Client: Which surface of the target does this binder cover?

Consultant: It covers a mostly helical patch of organic hydroperoxide resistance protein, where nonpolar side chains lie among charged and polar ones. Nothing here is measured: structures and effects on binding are all computed.

Client: The target sequence is: MTQSGQTLYTGKTHTTGGRDGAARSDDGRLDVRLSSPGSSGSGTNPEQLFAAGWSACFISAIGFAARASKIALPPDLAVDAEVDLANSEGAYFLRARLNVSLPGVDTETARALVDTAHLNCPYSKVTRGNLDVEINLV

The starting minibinder, 65 residues long, is: SSMADRRRFRDLKRRFYEAINVDVKEGYRLFRQMKEIAERTGDEELLEDALKASKILLAKYAERQ

Predicted structure:
Amino acid sequence: MTQSGQTLYTGKTHTTGGRDGAARSDDGRLDVRLSSPGSSGSGTNPEQLFAAGWSACFISAIGFAARASKIALPPDLAVDAEVDLANSEGAYFLRARLNVSLPGVDTETARALVDTAHLNCPYSKVTRGNLDVEINLV
Amino acid sequence: SSMADRRRFRDLKRRFYEAINVDVKEGYRLFRQMKEIAERTGDEELLEDALKASKILLAKYAERQ
């Protein structure tokens, strides 16, 4: 690893069973069961966890951009994320769509906020070049 | 290629800074092209430049409110 800098936080999890199992954080804040999407189990899955993590990160990135420019954000700002588990010729990969709702924000400002967020969000940075993603305003 | 992409980005960046205080819509159009190149190439310098441009664009929109 070549990227230096101050570590602000380290999330720690213990995960077993894969797509039939459990994931727990060391502080108990994450405590979920894992189930395959087509199974009878009620657990979550890697795609839902990725979608939720990216969405939370993205909302934070929008907030940072808005505060820097003193733009008011609606209290019901939301991201509805879709993460595909796909396969081509035996190789698994992901695709994503982030559907961003910014009620009451004019379209030009909303698009600029979203574009700034996508340039700055750590999830967006780590997936760049490796995952087809669409960032939509809804 | 990477060389052509950097040359095109530099031209778009120059034009963005020329436009942004005169024609915000043209500034946004140029920014979108800068962003496309930066994201496709993954070049850290271009990504940082695109981020700076996006913040300037947001400041222009905030002034209009």

What does Tyr61Gly do?

Consultant: The binder's Tyr61, in helix 3, rests against the target's Glu108, Thr109 and Ala112. Predicted binding is far weaker than for the start, which remains the running best. Glycine only grazes Thr109, so the likely cost is lost packing, perhaps with a less stable helix.

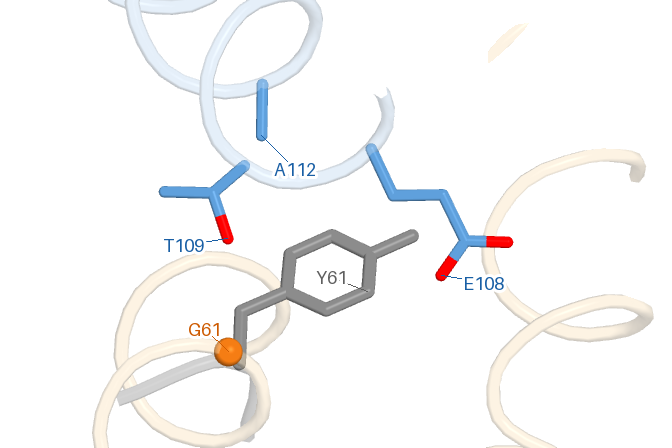
Tyr61Gly beside the target's Glu108, Thr109 and Ala112, with the old side chain gray, the new residue orange and target residues blue. Each close-up shows one of several predicted models, with close polar atoms joined by dashes; the text goes by what most predictions agree on, which may be fewer bonds.

Client: What about Ser54Asn, in the same helix?

Consultant: The serine hydrogen-bonds to the target's Thr116. This variant underperforms in silico. Asparagine keeps that bond and adds one to the backbone of the target's Ala112, but the binder's Ala50 loses the target's Leu119. A larger side chain may disturb the close fit here.

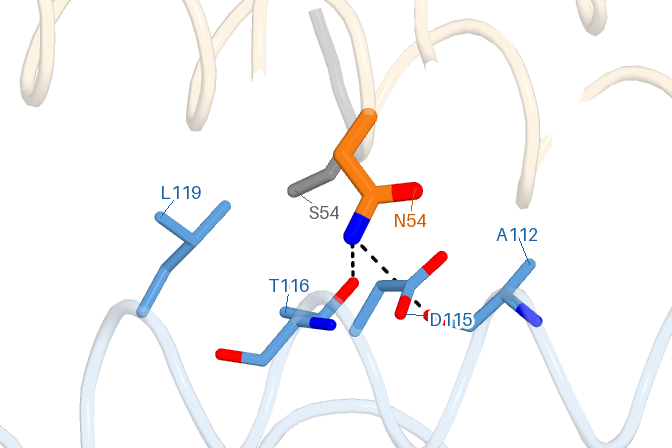
Ser54Asn with the target's Ala112, Asp115, Thr116 and Leu119.

Client: And Phe31Gly, in helix 2?

Consultant: The ring lies against the target's Asp115 and Leu119, and removing it is expected to hurt. Glycine makes no lasting contact. The binder's Lys35 now reaches Leu119 and its Arg32 meets the target's like-charged Arg111, but apparently neither makes up for the ring.

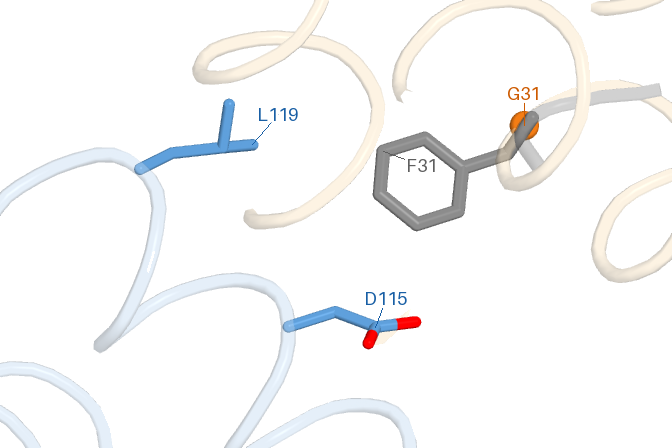
Phe31Gly with the target's Asp115 and Leu119.

Client: How does Ala62Trp fare?

Consultant: This alanine, late in helix 3, touches the target's Ser69 and Ile71. The variant underperforms badly in silico. Tryptophan keeps only Ile71, while the binder's Leu58 trades the target's Thr116 for Ser69, suggesting that the bulky ring upsets neighboring packing.

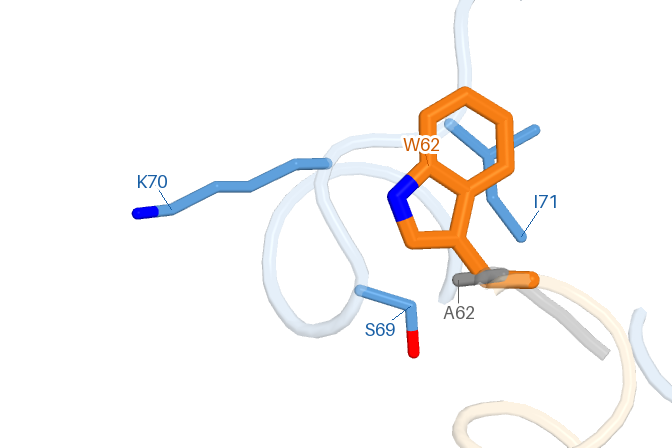
Ala62Trp with the target's Ser69, Lys70 and Ile71.

Client: What happens with Lys55Gln?

Consultant: The lysine, midway along helix 3, just brushes the target's Ser69 and Thr116. Predicted binding is essentially unchanged. Glutamine skims the same residues, so probably neither side chain contributes much.

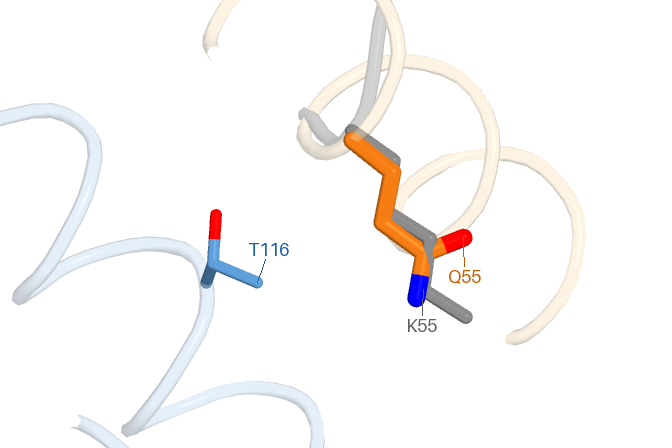
Lys55Gln with the target's Thr116.

Client: And Phe31Val?

Consultant: This again replaces the ring that meets the target's Asp115 and Leu119. Predicted binding is weaker. Valine holds neither contact, and the binder's Leu58 loses the target's Thr116. Although nonpolar, valine seems too short to reach across.

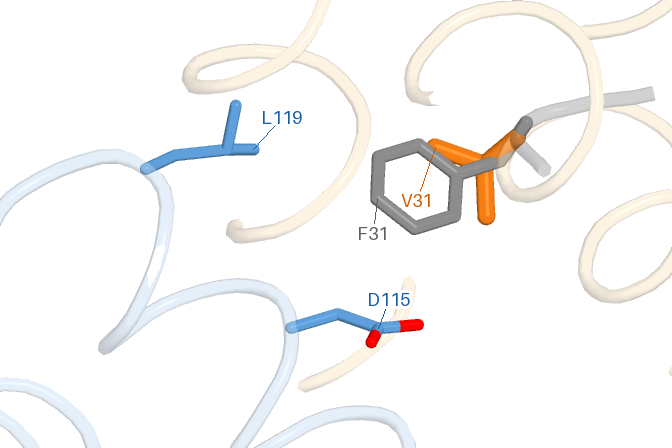
Phe31Val with the target's Asp115 and Leu119.

Client: What does Gln65His change?

Consultant: The binder's terminal glutamine makes glancing contact with the target's Asp106 and Thr109. The substitution is expected to make little difference, so the start is still the running best. Histidine finds no steady partner, and there is probably little to lose here.

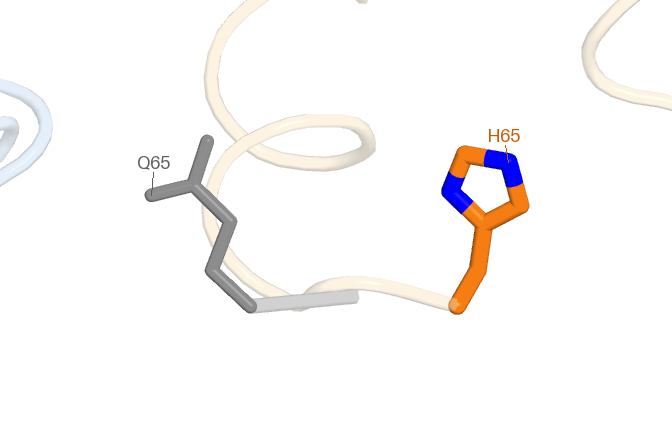
Gln65His, with the old binder laid onto the new pose and no target residue close enough to draw.

Client: How about Lys35Tyr?

Consultant: This helix 2 lysine leans on the target's Asp115. The variant outperforms the start in silico and becomes the running best. Tyrosine covers both Asp115 and the target's Leu119, though the binder's Phe31 gives up Leu119. A broad ring plausibly suits this partly nonpolar spot. The binder's Tyr28 and Arg32 also gain contact with the target's Glu108 and Arg111, respectively.

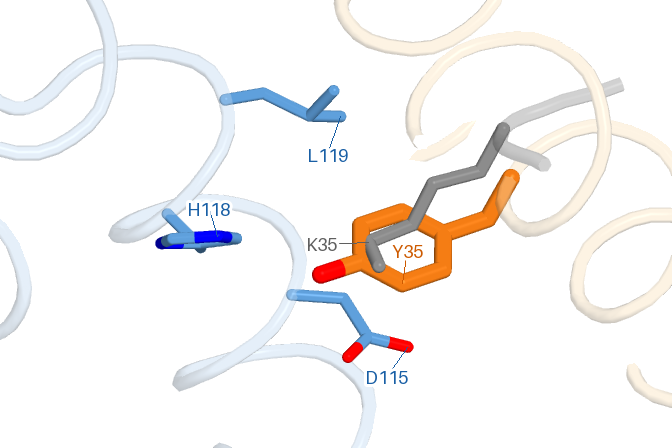
Lys35Tyr with the target's Asp115, His118 and Leu119.

Client: With Tyr35 carried forward, what does Lys55Phe do?

Consultant: In this design the lysine merely grazes the target's Ser69. Predicted binding is stronger, and the substitution joins the running best. Phenylalanine settles against the target's Phe64, Ala65, Ala68 and Thr116. It likely buries a largely nonpolar patch that lysine and glutamine leave unused.

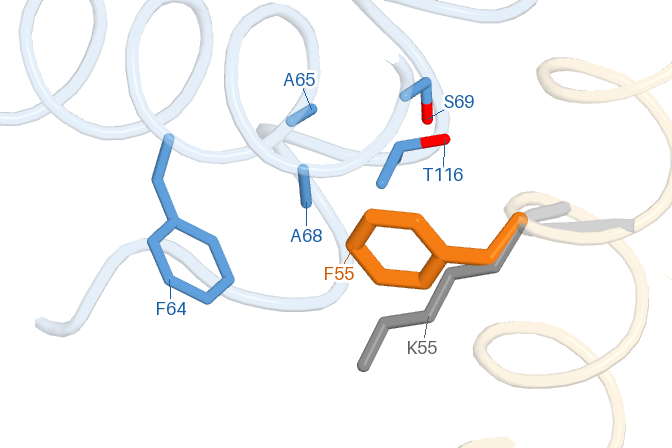
Lys55Phe with the target's Phe64, Ala65, Ala68, Ser69 and Thr116.

Client: And Ala59Lys, one helical turn along?

Consultant: The alanine has no consistent contact with the target. This variant is about level with the running best in silico and is not kept. Lysine reaches the target's Ser69, but touching that small polar residue seems to add little.

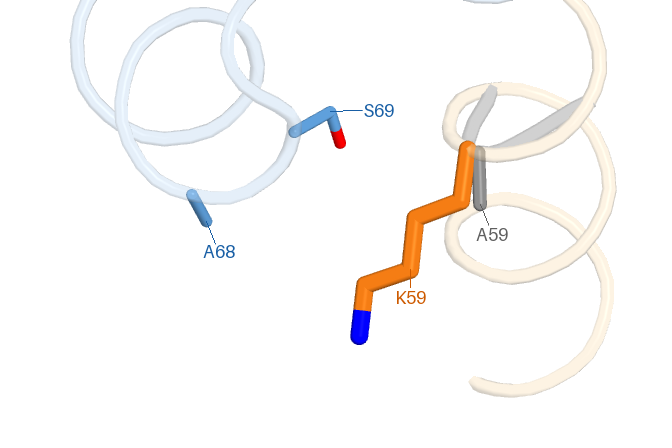
Ala59Lys with the target's Ala68 and Ser69.

Client: What comes of Tyr61Leu?

Consultant: Here the tyrosine lies across the target's Glu108, Thr109 and Ala112 and hydrogen-bonds to Glu108. The substitution is expected to help, and it is carried forward. Leucine touches only Glu108, but the binder's Ala62 regains the target's Ile71, and its Arg64 regains a salt bridge to Glu108. Leucine may supply bulk that glycine lacks while letting the helix end sit better than tyrosine does.

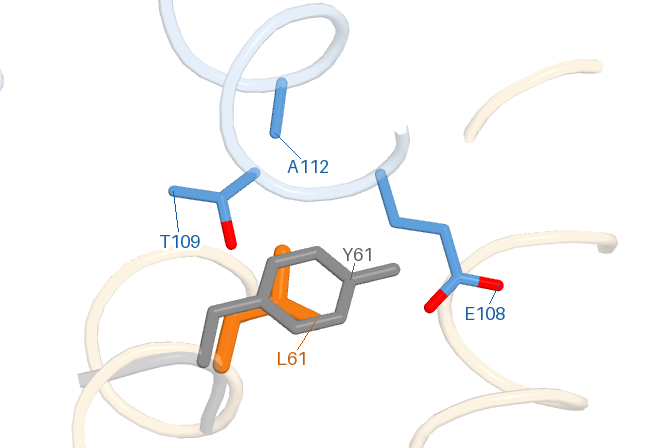
Tyr61Leu with the target's Glu108, Thr109 and Ala112.

Client: What about Tyr28Phe, in helix 2?

Consultant: The tyrosine sits against the target's Glu108 and Arg111. Predicted binding hardly moves, so tyrosine stays. Phenylalanine makes the same contacts, which suggests the hydroxyl is dispensable.

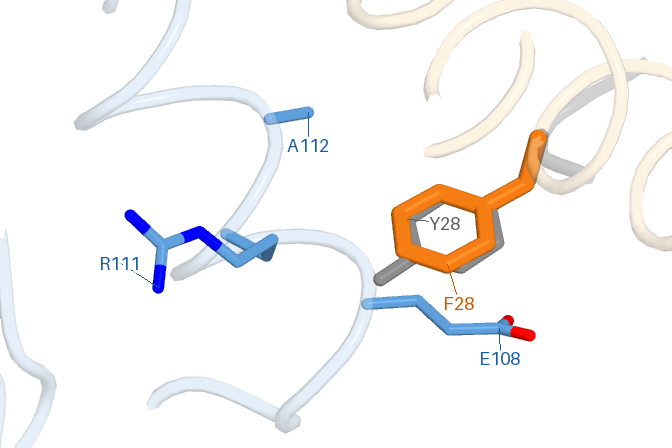
Tyr28Phe with the target's Glu108, Arg111 and Ala112.

Client: How does Tyr35Arg compare?

Consultant: The tyrosine spans the target's Asp115 and Leu119. In silico, this variant underperforms the running best. Arginine forms a salt bridge with Asp115 but leaves Leu119 to the binder's Phe31. The binder's Glu39 also loses its hydrogen bond to the target's His118 and its salt bridge to the target's Arg128. As with lysine, positive charge here seems worth less than a ring.

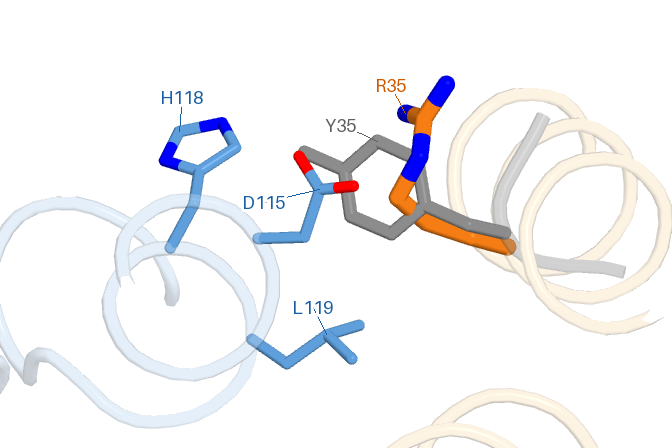
Tyr35Arg with the target's Asp115, His118 and Leu119.

Client: And Phe31Tyr?

Consultant: In the running best, this phenylalanine touches the target's Asp115. Adding the hydroxyl is expected to hurt. Tyrosine keeps that contact, while the binder's Ala50 loses the target's Leu119. The hydroxyl may be awkward to accommodate, though the contacts give no clear explanation.

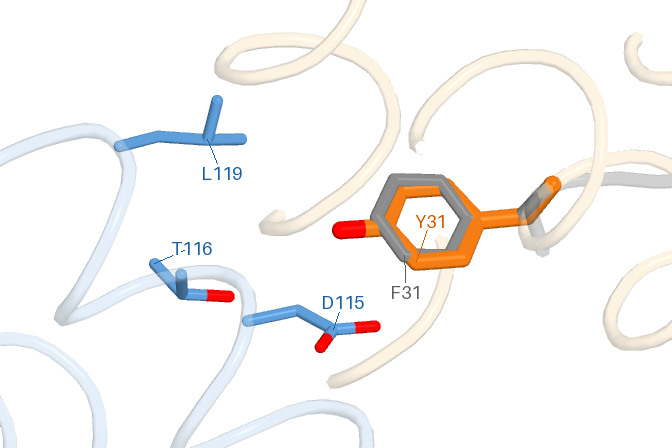
Phe31Tyr with the target's Asp115, Thr116 and Leu119.

Client: What does Leu61Ala do?

Consultant: The leucine rests on the target's Glu108. With alanine, predicted binding is much weaker. It scarcely reaches the target's Thr109, and the binder's Arg64 loses a salt bridge to the target's Asp106. Together with glycine, this suggests the position needs a substantial side chain, since alanine is a good helix former.

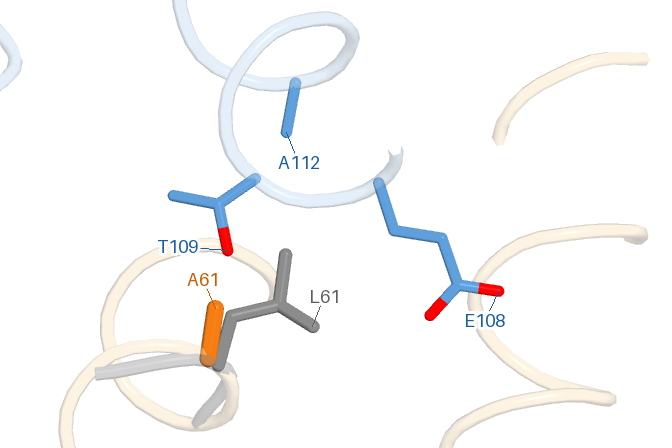
Leu61Ala with the target's Glu108, Thr109 and Ala112.

Client: And Ala62Asn?

Consultant: The alanine contacts the target's Ile71. The substitution is expected neither to help nor to hurt, and is not kept. Asparagine retains Ile71 and hydrogen-bonds to the backbone of the target's Ser69 and Lys70. It apparently fits where tryptophan does not, but its bonds may only repay the cost of shedding water.

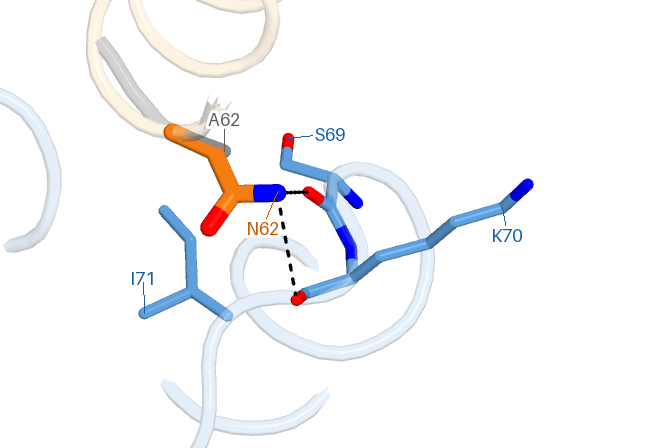
Ala62Asn with the target's Ser69, Lys70 and Ile71.

Client: Which design ranks highest overall?

Consultant: The one carrying Lys35Tyr, Lys55Phe and Tyr61Leu. It far outperforms the start in silico, and its interface is predicted with confidence. Its sequence is: SSMADRRRFRDLKRRFYEAINVDVKEGYRLFRQMYEIAERTGDEELLEDALKASFILLAKLAERQ

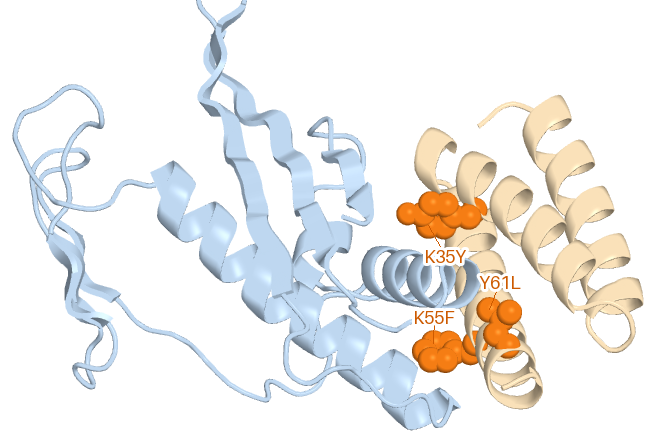
The whole final complex, with the target pale blue, the binder pale orange and the side chains from Lys35Tyr, Lys55Phe and Tyr61Leu as orange spheres.

Client: So what does this target want from a binder?

Consultant: The predictions favor well-fitted nonpolar and aromatic side chains along two binder helices. On helix 3, that means phenylalanine at 55 for the patch around the target's Phe64, leucine at 61 against its Glu108, and a small serine at 54 bonding to its Thr116. The binder's Leu51 and Leu58 also line the interface, though no variant probes them. On helix 2, they favor phenylalanine at 31 and tyrosine at 35, together covering the target's Asp115 and Leu119, with either ring at 28.

They argue against tiny residues at binder position 61, tryptophan at 62, asparagine at 54, positive charge at 35, and shrinking Phe31 or giving it a hydroxyl. In these variants, a new hydrogen bond or salt bridge does not by itself ensure stronger predicted binding, so the fit of the surrounding side chains deserves attention first.